The target is a bacterial protein of the nuclear transport factor 2 family. Its binding site lies mostly along a helix where nonpolar side chains sit among acidic ones, with nearby loops and strands completing the surface.

The target's sequence: MTVLFDDRSDDELLLIFEPMMENCLAGSNEIDHARHVRDFTDRLRNIVTRENLESQCADYQPRLGRFGKREFVCLFRRESSVAVVWRQFFTNSEDEFVNQANFVLVDGRVLIDHCLVC

The starting design, a helical minibinder of 90 residues: MSEREEVVERFKKLRKKHPEGYAENAEVPQALVLGDPEKAKKALKKRLREKIEETEDPKKKKKFKRLLEKAKGLEEEELVEIFEELVESR

Backbone model:
Amino acid sequence: MTVLFDDRSDDELLLIFEPMMENCLAGSNEIDHARHVRDFTDRLRNIVTRENLESQCADYQPRLGRFGKREFVCLFRRESSVAVVWRQFFTNSEDEFVNQANFVLVDGRVLIDHCLVC
Amino acid sequence: MSEREEVVERFKKLRKKHPEGYAENAEVPQALVLGDPEKAKKALKKRLREKIEETEDPKKKKKFKRLLEKAKGLEEEELVEIFEELVESR
């Protein structure tokens, strides 16, 4: 039972989640690993290494440009987490991408435990 | 409008107007929205110390030092105002 998330409205939760995702994507745009993983759980930080980020950026940036506009779609409340879905755009593409992330509470702090743009 | 609803509306407006500054300091509103003002105070002081160290402009550095001294106080309402001023001073 995740009382803190359940006691908060969608608007309140998005005040928490939106700036975290904005920072995460800015870190990727700048290829700044420390910024990118700022709000990650230890588990996710071990997966998303500097080399992993650099490889992903080398693949997507020449094709798609930078992460741009992001539009909230929905969120899903779980016992101990909240998953959020956004419609994501890149600067050099008209395609719509899915941006999904899972937010967890660890010792009273909200962290990102999963994120994927596809 | 309740006191909590008022803070939420202030943060919505602040984020819309200063999205980058808000995102840089996201741990502060997270703690305030979750109702943990002591954690918010710790996060705010941490961010102000970092801004003081990284800021070269003497006028901005002096402003951040003043805000840090204010944040050492115990009043919760001042934390929101200090956070807003930090975000706006990016």
């Amino acid at each position: 039972m995740t009382v803190l998330f359940d006691d908060r409205s969608d608007d309140e939760l998005l005040l928490i989640f939106e700036p975290m995702m904005e920072n995460c994507l800015a870190g990727s745009n700048e290829i700044d690993h420390a910024r990118h993983v700022r709000d990650f759980t230890d588990r996710l930080r071990n997966i998303v290494t500097r080399e992993n980020l650099e490889s992903q950026c080398a693949d997507y940036q020449p094709r798609l440009g930078r992460f741009g506009k992001r539009e909230f779609v929905c969120l899903f409340r779980r016992e101990s987490s909240v998953a959020v879905v956004w419609r994501q755009f890149f600067t050099n593409s008209e395609d719509e991408f899915v941006n999904q992330a899972n937010f967890v509470l660890v010792d009273g702090r909200v962290l990102i435990d999963h994120c994927l743009v596809c | 409008m309740s006191e909590r609803e008022e803070v939420v509306e202030r943060f919505k407006k602040l984020r819309k107007k200063h999205p980058e500054g808000y995102a840089e300091n996201a741990e502060v509103p997270q703690a305030l929205v979750l109702g943990d003002p002591e954690k918010a105070k710790k996060a705010l002081k941490k961010r102000l110390r970092e801004k003081i160290e990284e800021t070269e402009d003497p006028k901005k550095k002096k402003k951040f030092k003043r805000l840090l001294e204010k944040a050492k106080g115990l009043e919760e309402e001042e934390l929101v105002e200090i956070f807003e001023e930090l975000v706006e001073s990016r």

All structures and outcomes here are computed predictions, and none has been tested experimentally.

At the start, the binder's first helix covers target Leu15 and forms salt bridges with target Asp11, Glu12 and Glu22. Its second helix lies against target Ile16, Pro19 and Val110. Each mutant is made from, and compared with, the best design so far, called the working design.

The first mutant has asparagine in place of Pro19 and tyrosine in place of Glu24, both in the binder's second helix. It is inferior by the score. Asn19 makes a hydrogen bond to target Glu22, which the proline only grazes, while position 24 stays at the fringe of target Arg38. Elsewhere, binder Lys39 loses its hydrogen bond to the backbone of target Asp107. That loss, or the removal of a negative charge near an arginine, may outweigh the new bond.

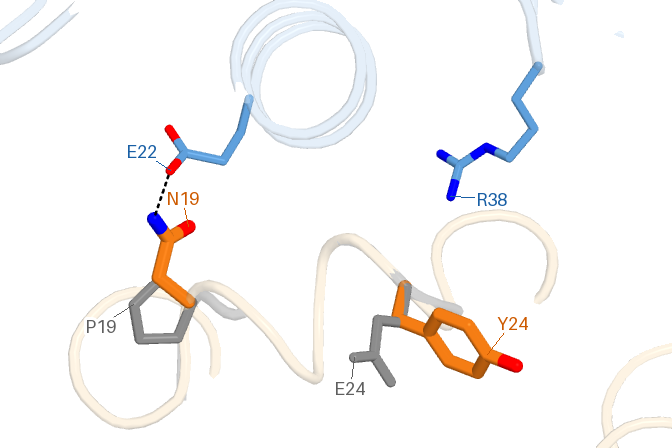
Asparagine in place of binder Pro19 and tyrosine in place of Glu24, with old side chains gray, new ones orange, and target Glu22 and Arg38 blue. Here and below, any dashes link polar atoms that lie close in one sampled model; the text counts only contacts that most of the models share.

With serine in place of Glu24 and isoleucine in place of Leu34, also in the second helix, predicted binding is much weaker. Ile34 keeps the leucine's contact with target Ile16 and its backbone hydrogen bond to target Arg8, and adds target Leu4. Ser24, like the glutamate, hardly meets the target. These contacts do not explain so large a drop.

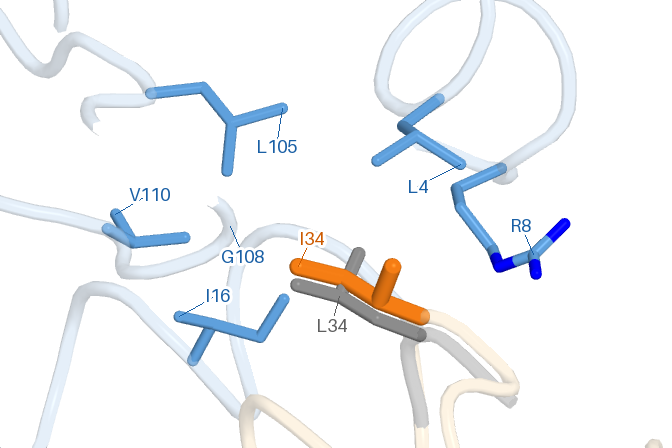
Isoleucine in place of Leu34, near target Leu4, Arg8, Ile16 and Val110.

Next, the second helix takes tyrosine in place of Gln30 and glutamate in place of Val33. This mutant is far inferior by the score, and it cannot be placed reliably on the target. In the working design, Gln30 hydrogen bonds to the backbone of target Val110, and Val33 rests on target Glu12 and Ile16. A bulky ring may not fit the glutamine's space, and a glutamate could be repelled by Glu12.

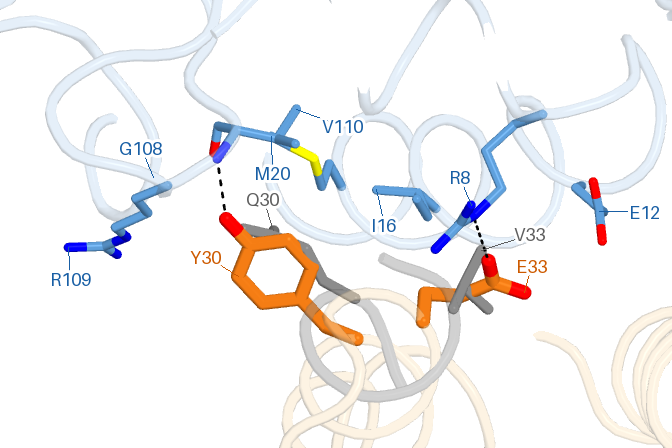
Tyrosine in place of Gln30 and glutamate in place of Val33, with target Arg8, Glu12, Ile16 and Val110.

Phenylalanine in place of Leu34, together with glutamate in place of Lys42 in the third helix, gives weaker predicted binding. The ring keeps target Ile16 and also lies against target Val3, Phe5, Arg8 and Val110, while position 42 has no lasting contact either way. However, binder Lys12 stops nestling against target Asp11, and binder Lys39 loses its bond to target Asp107. Touching more of the target at one spot need not improve the whole fit.

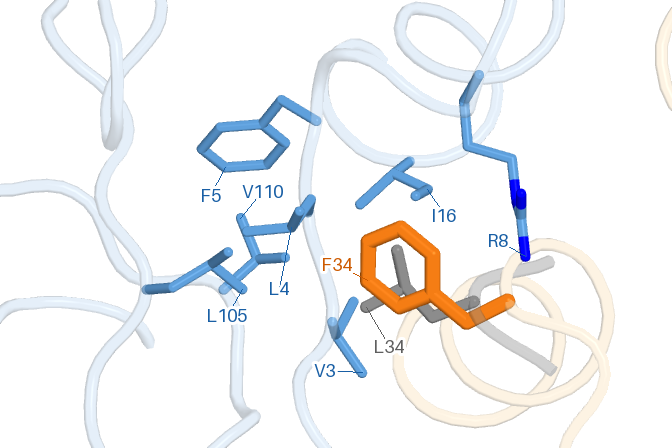
Phenylalanine in place of Leu34, among target Val3, Phe5, Arg8, Ile16 and Val110.

A single mutation, isoleucine in place of Glu24, is inferior by the score. Both side chains only brush target Arg38, though binder Lys12 again sits less closely against target Asp11. Opposite charges attract without touching, so the glutamate may offer something that a nonpolar side chain cannot.

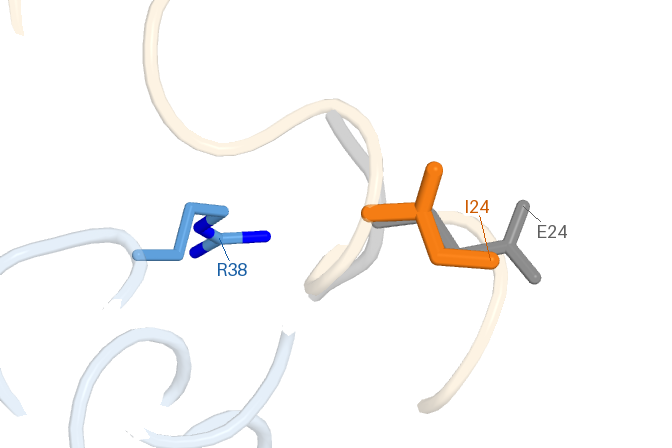
Isoleucine in place of Glu24, beside target Arg38.

Tyrosine in place of Leu34, on its own, makes predicted binding much weaker. The model finds no dependable arrangement for the complex, so there are no new contacts to read. The leucine sits against target Ile16, and a larger ring with a polar hydroxyl is plausibly hard to accommodate in that largely nonpolar corner.

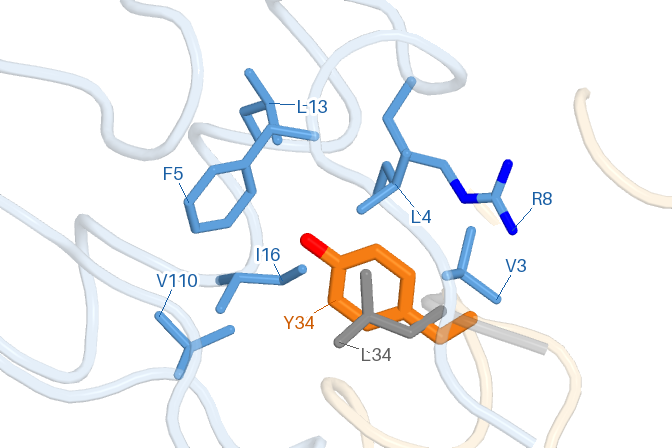
Tyrosine in place of Leu34, with target Phe5, Arg8, Leu13, Ile16 and Val110.

Another second-helix mutant carries arginine in place of both Tyr22 and Gln30, and by the score it is inferior. Tyr22 lies against target Pro19, a favorable pairing of rings, whereas Arg22 only skims target Glu22. Arg30 still reaches target Ile16 but gives up the glutamine's contact and hydrogen bond with target Val110. Even on an acidic target, positive charge seems a poor trade for these specific fits.

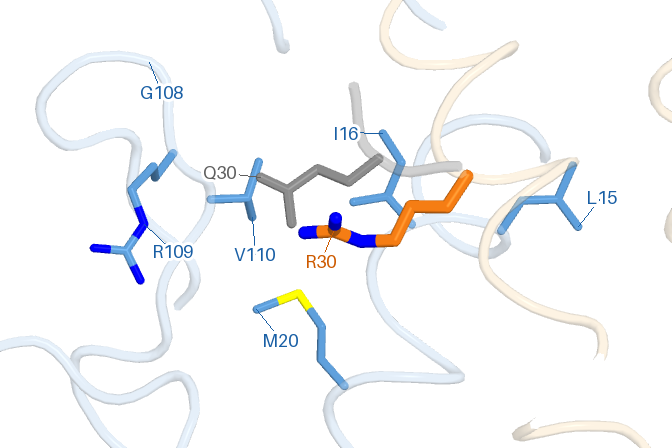
Arginine in place of Gln30, near target Ile16, Arg109 and Val110.

With alanine in place of Glu20 and lysine in place of Tyr22, in the same helix, predicted binding is far weaker. The binder's position on the target becomes uncertain. Glu20 has no consistent target contact to lose, so suspicion falls on removing the ring from target Pro19, although the two mutations are not tested apart.

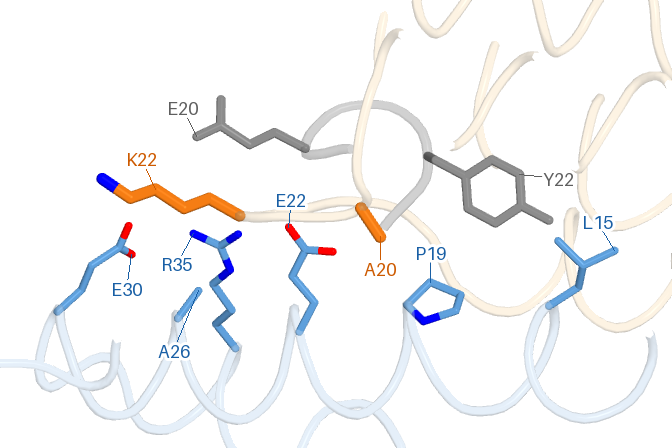
Lysine in place of Tyr22 and alanine in place of Glu20, laid onto the working design's pose near target Leu15, Pro19 and Glu22.

Threonine in place of Ala23, again in the second helix, is superior by the score. The alanine touches target Pro19 and Glu22, and its backbone hydrogen bonds to target Arg38. Threonine keeps the Pro19 contact and the backbone bond, reaches target Asn23, and forms a hydrogen bond to Glu22. Next door, binder Tyr22 gains a hydrogen bond to the backbone of target Leu15. A small side chain with both a methyl and a hydroxyl appears to suit this partly polar patch, and Thr23 enters the working design.

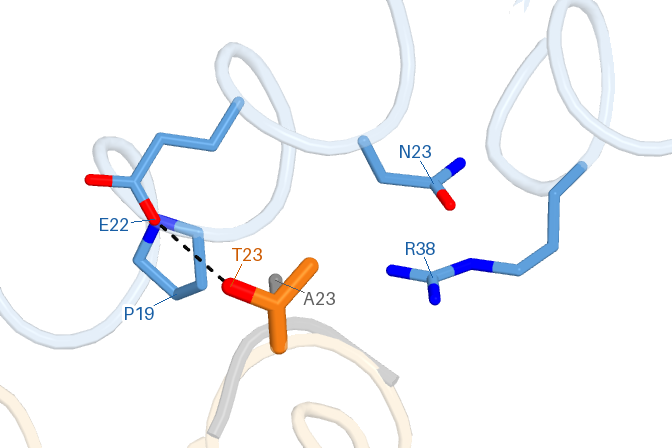
Threonine in place of Ala23, with target Pro19, Glu22, Asn23 and Arg38.

Alanine in place of Val8 in the first helix, paired with aspartate in place of Glu24, gives stronger predicted binding. Ala8 largely withdraws from target Glu12 and Leu15, which the valine presses against. Asp24 keeps a negative charge just within reach of target Arg35 and Arg38, and binder Gln30 gains contact with target Arg109. The smaller side chains may let the helices settle differently, but neither can be credited alone. Both are carried forward.

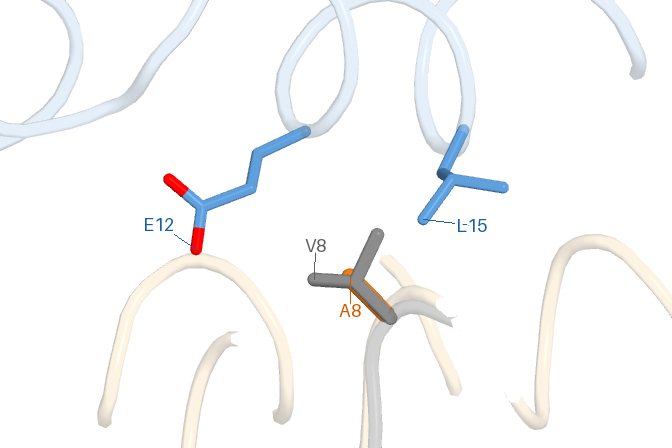
Alanine in place of Val8, facing target Glu12 and Leu15.

The next mutant has leucine in place of Lys12 in the first helix and aspartate in place of Glu27 in the second. Predicted binding is essentially unchanged. Leu12 trades a salt bridge with target Asp11 for nonpolar contact with target Leu15, and the shorter Asp27 loses the glutamate's salt bridge with target Arg109. The new packing, and a hydrogen bond from binder Lys39 to the backbone of target Gly108, may offset those losses. Neither mutation is kept.

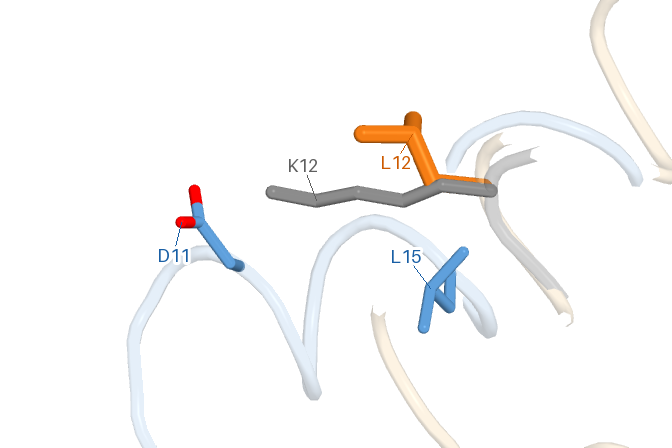
Leucine in place of Lys12, beside target Asp11 and Leu15.

Putting alanine back in place of Thr23 is inferior by the score. The contact with target Pro19 and the backbone bond to target Arg38 survive, but the hydrogen bond to target Glu22 and the contact with target Asn23 disappear. This supports the idea that those interactions give threonine its advantage, and Thr23 stays.

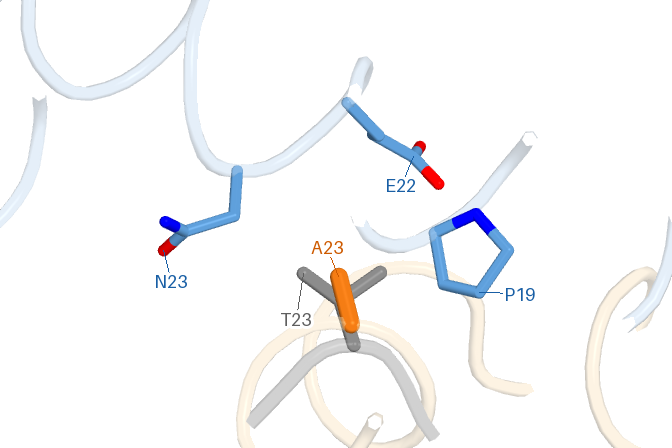
Alanine in place of Thr23, near target Pro19, Glu22 and Asn23.

Combining alanine in place of Lys12 with tyrosine in place of Leu34 leaves predicted binding much weaker. Ala12 cannot form the salt bridge to target Asp11. Tyr34 lies against target Leu4, Phe5, Arg8 and Val110, but loses the leucine's contact with target Ile16. Since this tyrosine was very costly by itself, it probably accounts for much of the drop.

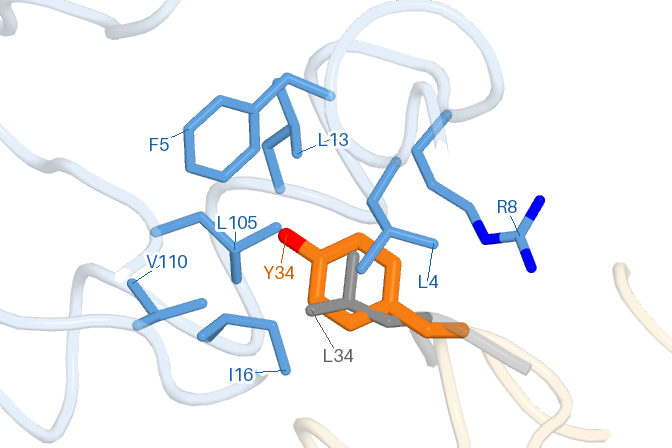
Tyrosine in place of Leu34, among target Leu4, Phe5, Arg8, Ile16 and Val110.

A mutant with isoleucine in place of Val33 and, in the fourth helix, glutamate in place of Pro58 is superior by the score. Ile33 has the same partners as the valine in the working design: target Glu12, Leu15 and Ile16, plus a backbone hydrogen bond to target Arg8. Its extra carbon may fill that space more snugly, and binder Lys12 gains contact with Leu15. Position 58 does not engage the target, though replacing a proline could affect its helix. Both mutations join the working design.

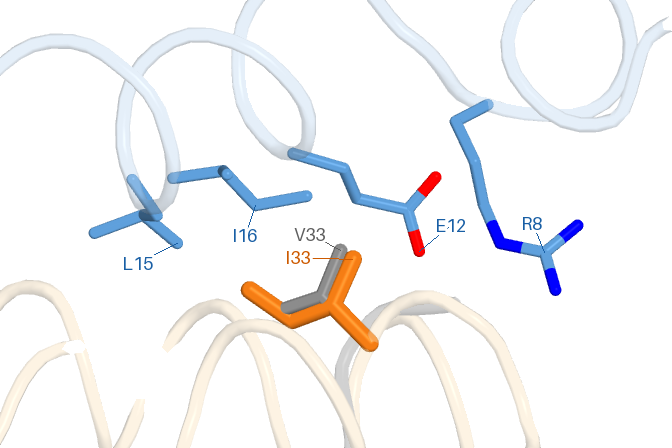
Isoleucine in place of Val33, with target Arg8, Glu12, Leu15 and Ile16.

With valine in place of Ile33 and leucine in place of Glu77, in a binder loop, predicted binding is far weaker. Val33 keeps the same target partners, position 77 has no stable contact before or after, and binder Asp24 even gains a salt bridge to target Arg35. The contacts leave this result unexplained.

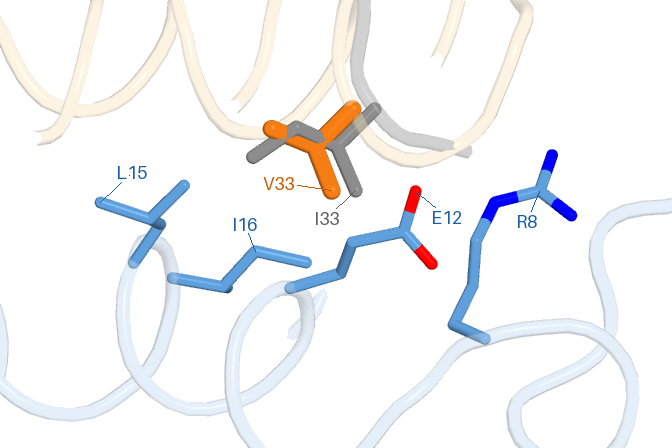
Valine in place of Ile33, near target Arg8, Glu12, Leu15 and Ile16.

Valine in place of Ile33, with no other mutation, is inferior by the score. It holds on to target Arg8, Glu12 and Ile16 but here falls short of target Leu15. Because Glu58 is still present, this comparison isolates a benefit from isoleucine. The milder drop also suggests that Leu77 carried a cost of its own in the previous mutant.

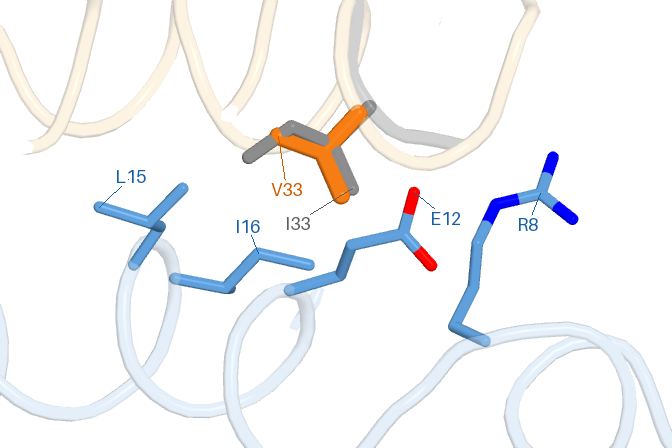
Valine in place of Ile33 as a single mutation, beside target Arg8, Glu12, Leu15 and Ile16.

The best design overall carries Ala8, Thr23, Asp24, Ile33 and Glu58. It is far superior to the starting design by the score, and its interface is modelled with confidence.

Its sequence: MSEREEVAERFKKLRKKHPEGYTDNAEVPQALILGDPEKAKKALKKRLREKIEETEDEKKKKKFKRLLEKAKGLEEEELVEIFEELVESR

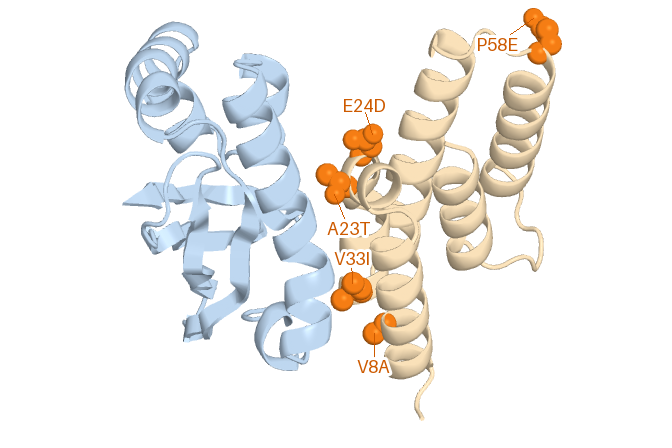
The whole final complex, with the target pale blue, the binder pale orange, and side chains that differ from the start as orange spheres.

Against this target, the predictions favor a binder that covers the nonpolar strip of target Leu15, Ile16 and Pro19 with closely fitting side chains. Binder Phe11 and Ala26 contribute to that cover, along with a tyrosine ring at position 22, isoleucine in preference to valine at 33, and leucine at 34. Polar groups secure the edges: binder Thr23 bonds to target Glu22, binder Gln30 bonds to the backbone of target Val110, and binder Arg4, Lys12 and Arg15 pair with the acidic residues of the target helix. An acidic side chain appears preferable at binder position 24, near target Arg38, while alanine is enough at position 8.

The predictions argue most directly against tyrosine at binder position 34, isoleucine at 24, and shrinking Thr23 or Ile33. On the less certain evidence of paired mutations, they also disfavor phenylalanine or isoleucine at 34, charged side chains at 22, 30 or 33, and leucine in the loop at 77.